An exposed strand edge beside helices rich in lysine and arginine poses a mixed chemical problem: backbone groups need hydrogen-bond partners, and nonpolar side chains must be covered amid positive charge. Here that surface belongs to the ParE toxin of an archaeal parDE type II toxin-antitoxin system, and the binder is a nanobody. Every structure and every effect on binding described here is computed, not measured.

Target sequence: MTNYKVLVSQTAAKELRVLEKSLQDRIKERLRGLSKDPINSTGRLDVKKLSGTGRNYSRLMVGDYRVIFFVDGMKIKVVRIAKRSDVYSWLD

Starting nanobody: EVQLVESGGGLVQPGGSLRLSCTTSTSSSSIDYFGWYRQAPGKQRELVASIDSGGTPNYADSMKGRFTISRDNARNTVFLEMNNLTTEDTAVYYCNARTSEDAIFSFIYWGQGTQVTVSS

The predicted pose of the binder on its target:
């Protein structure tokens, strides 16, 4: 029944394209899993909410990388795909 | 990767008209949606108009009646015809596009923008 779409921002798309193909495929597969269970009710994905005033960002971990996203209606909006250290530098 | 190139901006006198266009760099992706946005100095970027793959337009209320969005699916090009321009329309105009890779994934791309200046 759930028809969540994954919308990848231009920044995140550029970050994805520079990764090894196998890692790109893993990230996409995890995001497909998230589209079927966007609140991660099963706990099968490594998802945590990020702290931040007025923000509903979450992160999905894939290896050393973080996929930063939020859910808006029936959409999963991916804003960044970056290593752990890079992610926290812009979330200050 | 999809790149968007805007053209058609420039200097025009009040009451004048301009036609903006935005063409994608590739035809290999399905373009679900084009949008035109603008950003004046010191202002936030705002939606002007959008158009889906079926050609159904959507306009911001303040633009209705003066601006017309259209698309040429064969050339992956979107147009914005702007009439009765005023100095309040001075801004950098950006196109964006949403492309589908499959039923789940879509990607959003932005152009670099084209300057529109309305001045006597």
């Amino acid at each position: 029944m759930t028809n969540y779409k994954v919308l990848v921002s231009q920044t995140a798309a550029k970050e994805l394209r520079v990764l090894e193909k196998s890692l790109q495929d893993r990230i996409k597969e995890r995001l497909r899993g998230l589209s079927k269970d966007p609140i991660n009710s099963t706990g099968r994905l490594d998802v945590k909410k990020l702290s931040g005033t007025g923000r509903n960002y979450s992160r999905l971990m894939v290896g050393d990388y973080r996929v930063i996203f939020f859910v808006d209606g029936m959409k999963i909006k991916v804003v960044r795909i970056a290593k752990r250290s890079d992610v926290y530098s812009w979330l200050d | 990767e999809v790149q968007l190139v805007e053209s058609g901006g420039g200097l025009v006198q009040p009451g004048g008209s301009l036609r903006l266009s935005c063409t994608t760099s590739t035809s290999s992706s399905s373009i679900d949606y084009f949008g035109w946005y603008r950003q004046a100095p010191g202002k936030q970027r705002e939606l002007v108009a959008s158009i889906d793959s079926g050609g159904t337009p959507n306009y911001a209320d303040s633009m209705k009646g003066r601006f017309t969005i259209s698309r040429d699916n064969a050339r992956n090009t979107v147009f914005l015809e702007m009439n009765n321009l005023t100095t309040e329309d001075t801004a950098v105009y950006y196109c964006n596009a949403r492309t589908s890779e499959d039923a789940i994934f879509s990607f959003i791309y932005w152009g670099q923008g084209t300057q529109v200046t309305v001045s006597s």

Numbering is sequential along each chain, with no antibody scheme. At the start, the binder's CDR3 pairs like a strand with the target, its I104, S106 and I108 hydrogen bonding, backbone to backbone, along target V6, V8 and Q10. Binder F105 and F107 add side-chain packing, while E1, E101 and D102 form salt bridges with target R17, K28 and R32, respectively. Each design is made from the baseline, the best design so far, and compared with it. Mutations are in the binder's CDR3 unless noted.

Q: What follows from A to P at position 103 and I to P at position 104?

A: Predicted affinity is about the same, and the baseline stays. Binder position 103 loses its backbone hydrogen bond to target K5. P104 keeps the backbone pairing and packing with target V6 and also reaches target R32 and S35, so gains and losses may cancel.

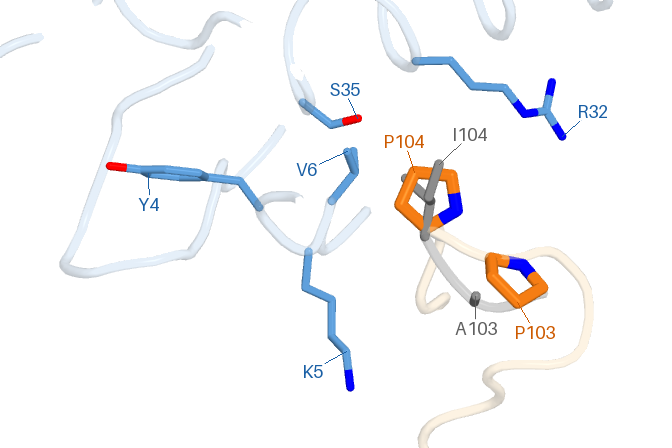
A to P at position 103 and I to P at position 104 near target K5, V6, R32 and S35, with old side chains gray, new ones orange and target residues blue. Dashes in these pictures mark polar contacts in a single prediction; the discussion ignores those that don't recur across predictions.

Q: How do F to I at position 105 and Y to W at position 109 fare?

A: They are expected to enhance affinity, and both enter the baseline. I105 keeps the contacts with target V6, K28 and R32 but gives up target L31. Where Y109 only grazes the target, W109 rests against target Q10 and A13. The larger indole plausibly covers this helix better, though neither mutation is tested alone.

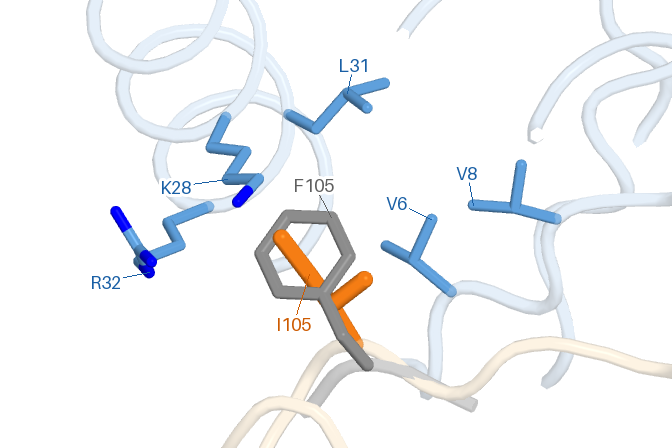
F to I at position 105 among target V6, V8, K28, L31 and R32.

Q: What about D to R at position 102, I to L at position 105 and F to L at position 107?

A: The calculation strongly disfavors this design, and it is dropped. No reliable pose emerges, so only the old contacts offer clues. Binder D102 pairs with target R32, which an arginine would probably repel, and F107 covers target V8, A13 and L16, which leucine may not span.

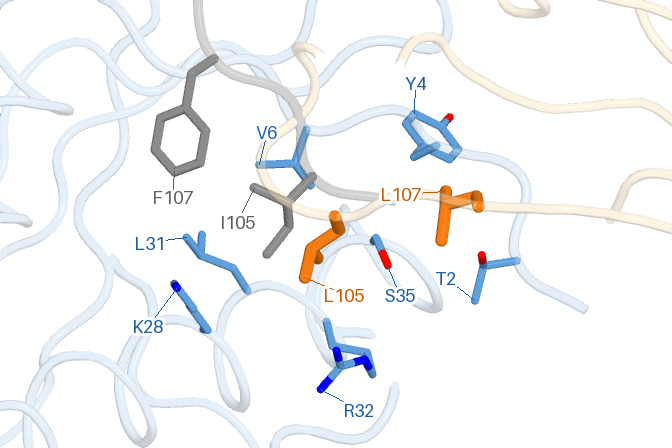
I to L at position 105 and F to L at position 107, shown with target V6, K28, L31 and R32.

Q: What is the effect of D to N at position 102 with S to D at position 106?

A: A large reduction in affinity is expected, so the baseline holds. The binder cannot be placed with confidence. Neutral asparagine cannot keep the salt bridge to target R32, and aspartate may be costly to desolvate where binder S106 pairs with target V6 and V8.

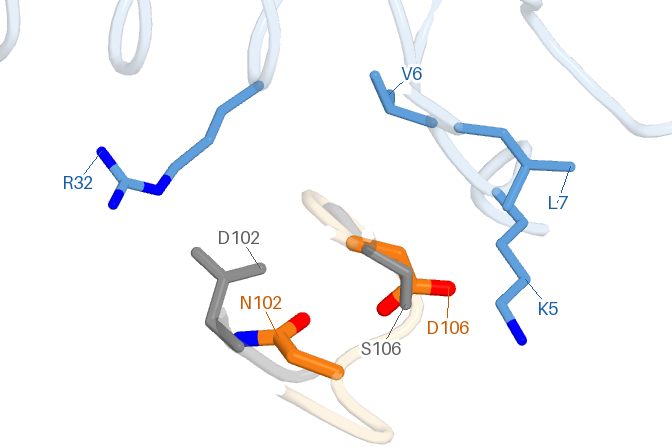
D to N at position 102 and S to D at position 106, with target K5, V6, L7 and R32.

Q: How does a design with I to V at positions 104 and 108 compare?

A: It is favored by the calculation and becomes the baseline. Both valines preserve the backbone pairing. V104 still lies against target V6 but loses target R32, while V108 adds packing with target L7 and V8. Valine keeps the beta branching that suits a strand, and its smaller size may let the chains settle together.

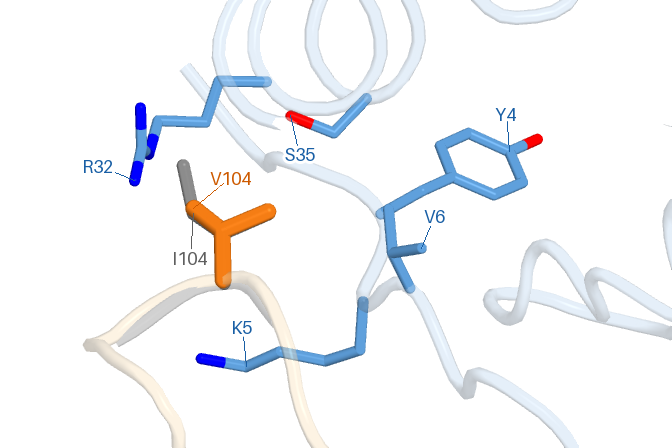
I to V at position 104 beside target K5, V6, R32 and S35.

Q: What comes of R to D at position 98, T to V at position 99 and V to Q at position 108?

A: The trio is expected to enhance affinity and is carried forward. D98 touches target L7, as the arginine does, and neither residue at 99 makes lasting contact. Q108 keeps the backbone pairing and target L7 but stops packing against target V8. Binder W109 gains packing with target K14, and framework W110 with target Q10, while E101 loses its packing with target K28. Trading positive charge for negative may suit this basic site, but the mutations' shares cannot be separated.

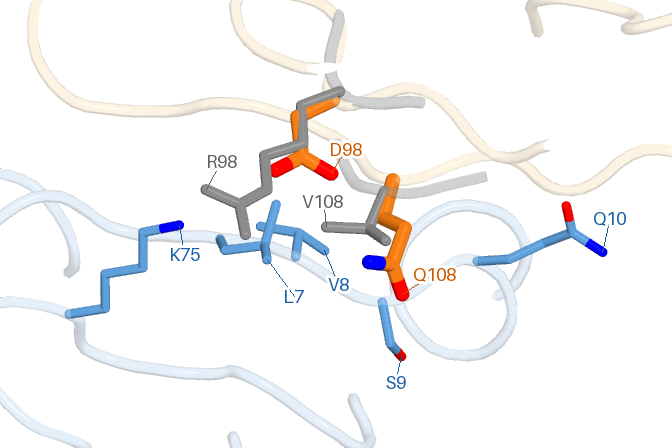
R to D at position 98 and V to Q at position 108 near target L7, V8, Q10 and K75.

Q: What happens with S to F at position 29, in CDR1, and V to P at position 104?

A: The pair is disfavored by the calculation and set aside. Binder position 29 has no stable contact either way. P104 keeps its backbone bond but shifts its packing from target V6 to target R32. Binder A103 loses its bond to target K5, and I105 its contact with target R32. Proline may distort the loop more than the rearranged salt bridges can offset.

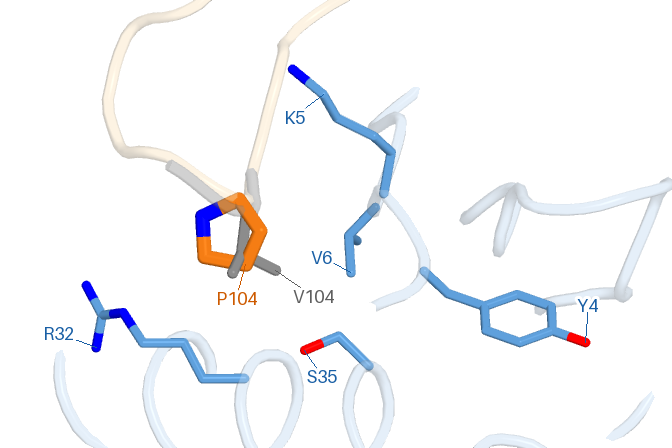
V to P at position 104 beside target K5, V6, R32 and S35.

Q: How do F to I at position 107, Q to H at position 108 and W to F at position 109 fare?

A: They are expected to reduce affinity sharply and are not kept. I107 retains target A13 but loses target V8 and L16, and F109 retains target Q10 but loses target A13 and K14. H108 matches the glutamine's contacts, which suggests that the cost lies in shrinking its aromatic neighbors.

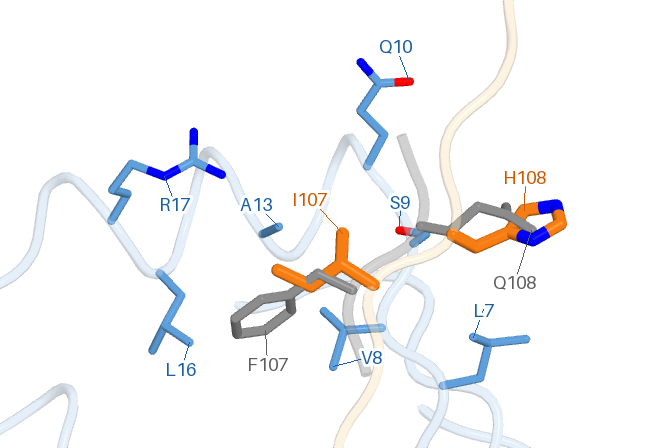
F to I at position 107 and Q to H at position 108 near target L7, V8, Q10, A13 and L16.

Q: What about F to L at position 107 with Q to T at position 108?

A: This design is heavily disfavored by the calculation, leaving the baseline unchanged. L107 reaches target V8 and A13 but not target L16. T108 keeps the backbone pairing, yet both it and binder D98 lose target L7. Thinner nonpolar packing on both faces of the strand is a likely cause.

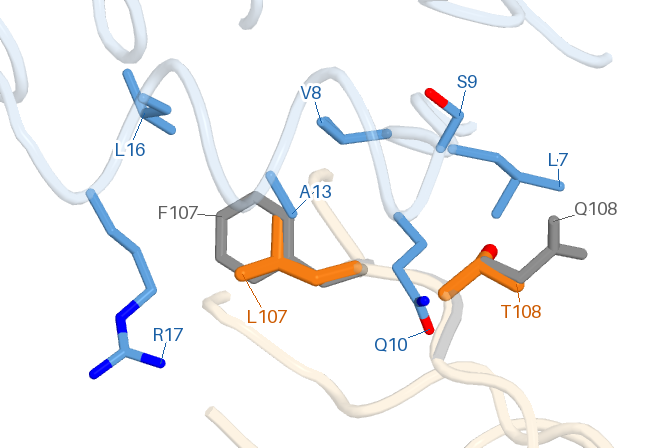
F to L at position 107 and Q to T at position 108 near target L7, V8, A13 and L16.

Q: What follows from I to V at position 105 and S to T at position 106?

A: Predicted affinity falls steeply, and neither is kept. Binder I105 rests against target K28 and R32, whereas V105 only skims the surface. T106 keeps the backbone bonds and adds target L7, but V104 loses its packing with target V6. Valine may be too short to reach the hydrocarbon stems of the two basic side chains.

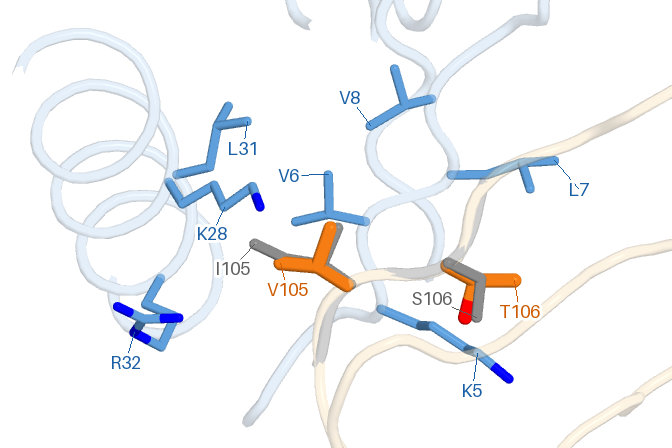
I to V at position 105 and S to T at position 106 among target V6, L7, K28 and R32.

Q: What is the effect of D to L at position 98 and S to W at position 106?

A: They are expected to reduce affinity, so the baseline stands. L98 scarcely reaches target L7 and removes a negative charge. W106 keeps the backbone pairing and leans on target K5, but V104 loses its packing with target V6, perhaps because the bulky ring shifts the strand.

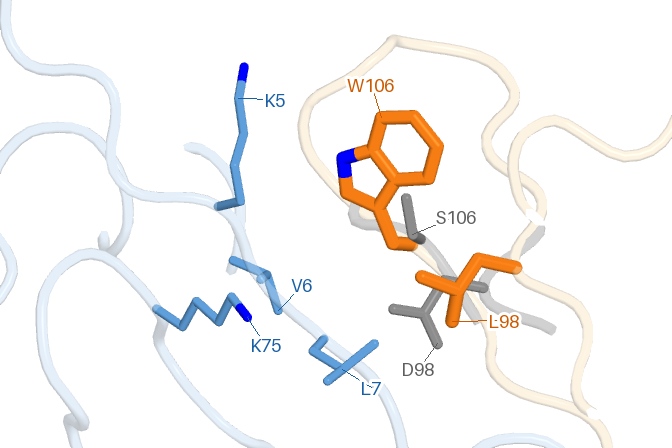
D to L at position 98 and S to W at position 106 near target K5, V6, L7 and K75.

Q: How do S to V at position 106 and Q to F at position 108 compare with the baseline?

A: The calculation strongly disfavors them, and they are discarded. Both new residues keep the backbone bonds and touch target L7, while binder D98 loses that contact and E101 gains packing with target K28. These modest changes do not explain so large a drop.

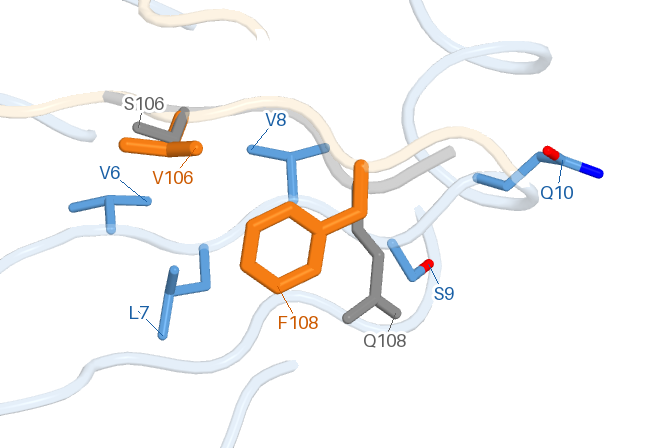
S to V at position 106 and Q to F at position 108 along target V6, L7, V8 and Q10.

Q: What comes of I to V at position 105 with Q to D at position 108?

A: The pair is expected to reduce affinity greatly and is left behind. There is no dependable pose to inspect. Valine may again fall short of target K28 and R32, and aspartate would put a charge where glutamine lies against nonpolar target L7.

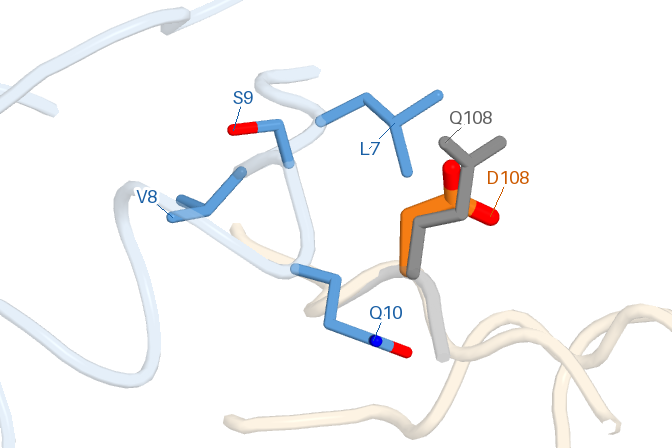
Q to D at position 108, with target L7, V8, S9 and Q10.

Q: What happens with I to K at position 105 and S to T at position 106?

A: The design is strongly disfavored by the calculation, and the baseline remains. Its bound arrangement is uncertain. Lysine would bring positive charge to the spot where isoleucine meets target K28 and R32, so repulsion is plausible, though the threonine may contribute.

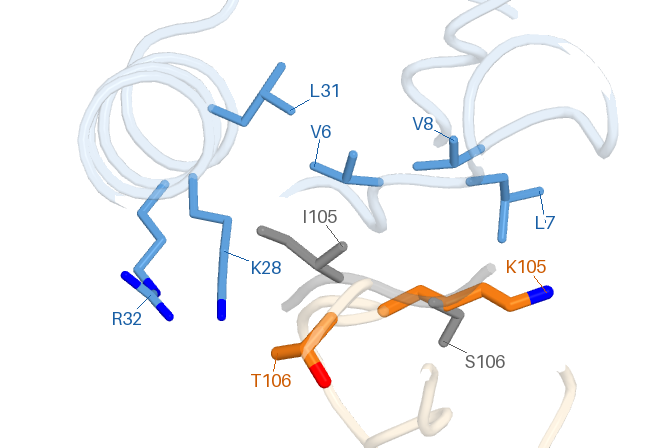
I to K at position 105 and S to T at position 106, with target V6, L7, K28 and R32.

Q: What about D to S at position 102 and Q to V at position 108?

A: Reduced affinity is expected, and neither is adopted. S102 gives up the salt bridge to target R32, and V108 keeps its backbone bonds without the packing against target L7. New contacts with target K5 and S35 apparently do not compensate. Since V108 belongs to an earlier favored design, the lost charge pair is the likelier cause.

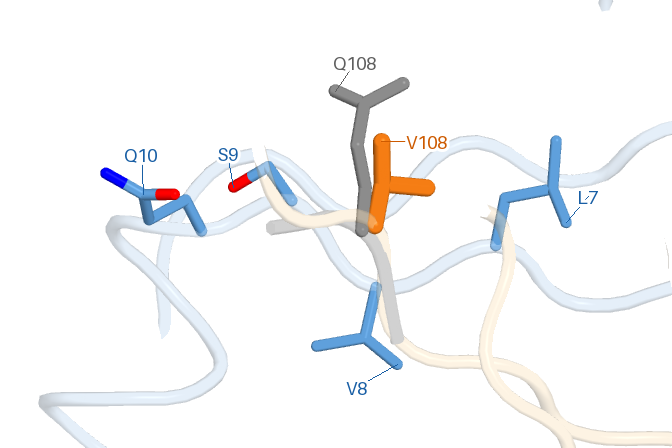
Q to V at position 108 beside target L7, V8, S9 and Q10.

Q: How do V to S at position 104 and I to V at position 105 fare?

A: They are disfavored by the calculation and not retained. S104 keeps its backbone bond but trades packing with target V6 for contact with target R32 and a hydrogen bond to target S35. V105 makes only glancing contacts. New polar links, including a salt bridge from binder D32 to target K5, seem not to repay the lost packing.

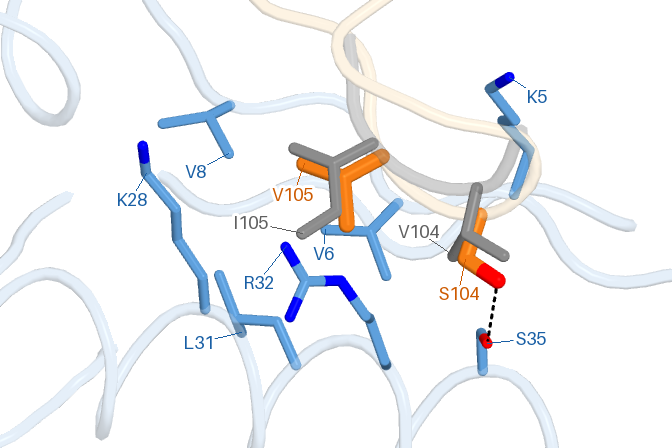
V to S at position 104 and I to V at position 105 among target V6, K28, R32 and S35.

The best design overall is the baseline that carries D98, V99, V104, I105, Q108 and W109. It is expected to enhance affinity greatly over the start, and its interface is predicted with confidence.

Final nanobody: EVQLVESGGGLVQPGGSLRLSCTTSTSSSSIDYFGWYRQAPGKQRELVASIDSGGTPNYADSMKGRFTISRDNARNTVFLEMNNLTTEDTAVYYCNADVSEDAVISFQWWGQGTQVTVSS

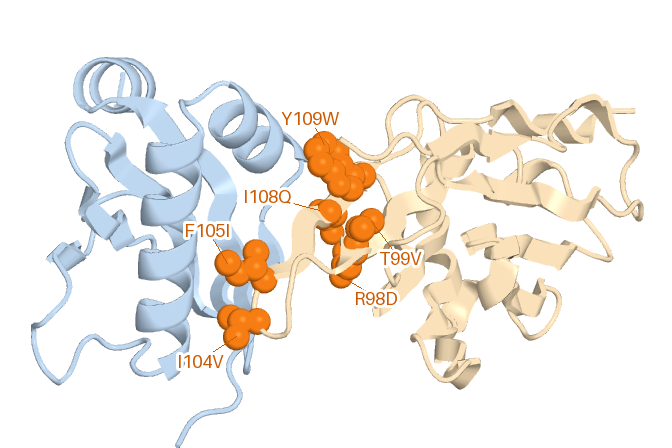
The whole final complex, with the target pale blue, the binder pale orange and side chains that differ from the start as orange spheres.

The predictions favor a CDR3 whose positions 104, 106 and 108 pair with the backbone of target V6, V8 and Q10. That pairing survives in many disfavored designs, so side chains matter too. The favored set has isoleucine at 105 against target K28 and R32, phenylalanine at 107 across target V8, A13 and L16, and tryptophan at 109 over target Q10, A13 and K14. Between them sit compact valine at 104, small serine at 106 and neutral glutamine at 108. Acidic residues at 101 and 102 pair with target K28 and R32, and another fits at 98.

Because the mutations come in groups, rules for single positions remain inferences. Within that limit, the predictions argue against removing the charge at 102, shortening or charging 105, replacing the serine at 106, and shrinking the aromatic side chains at 107 and 109.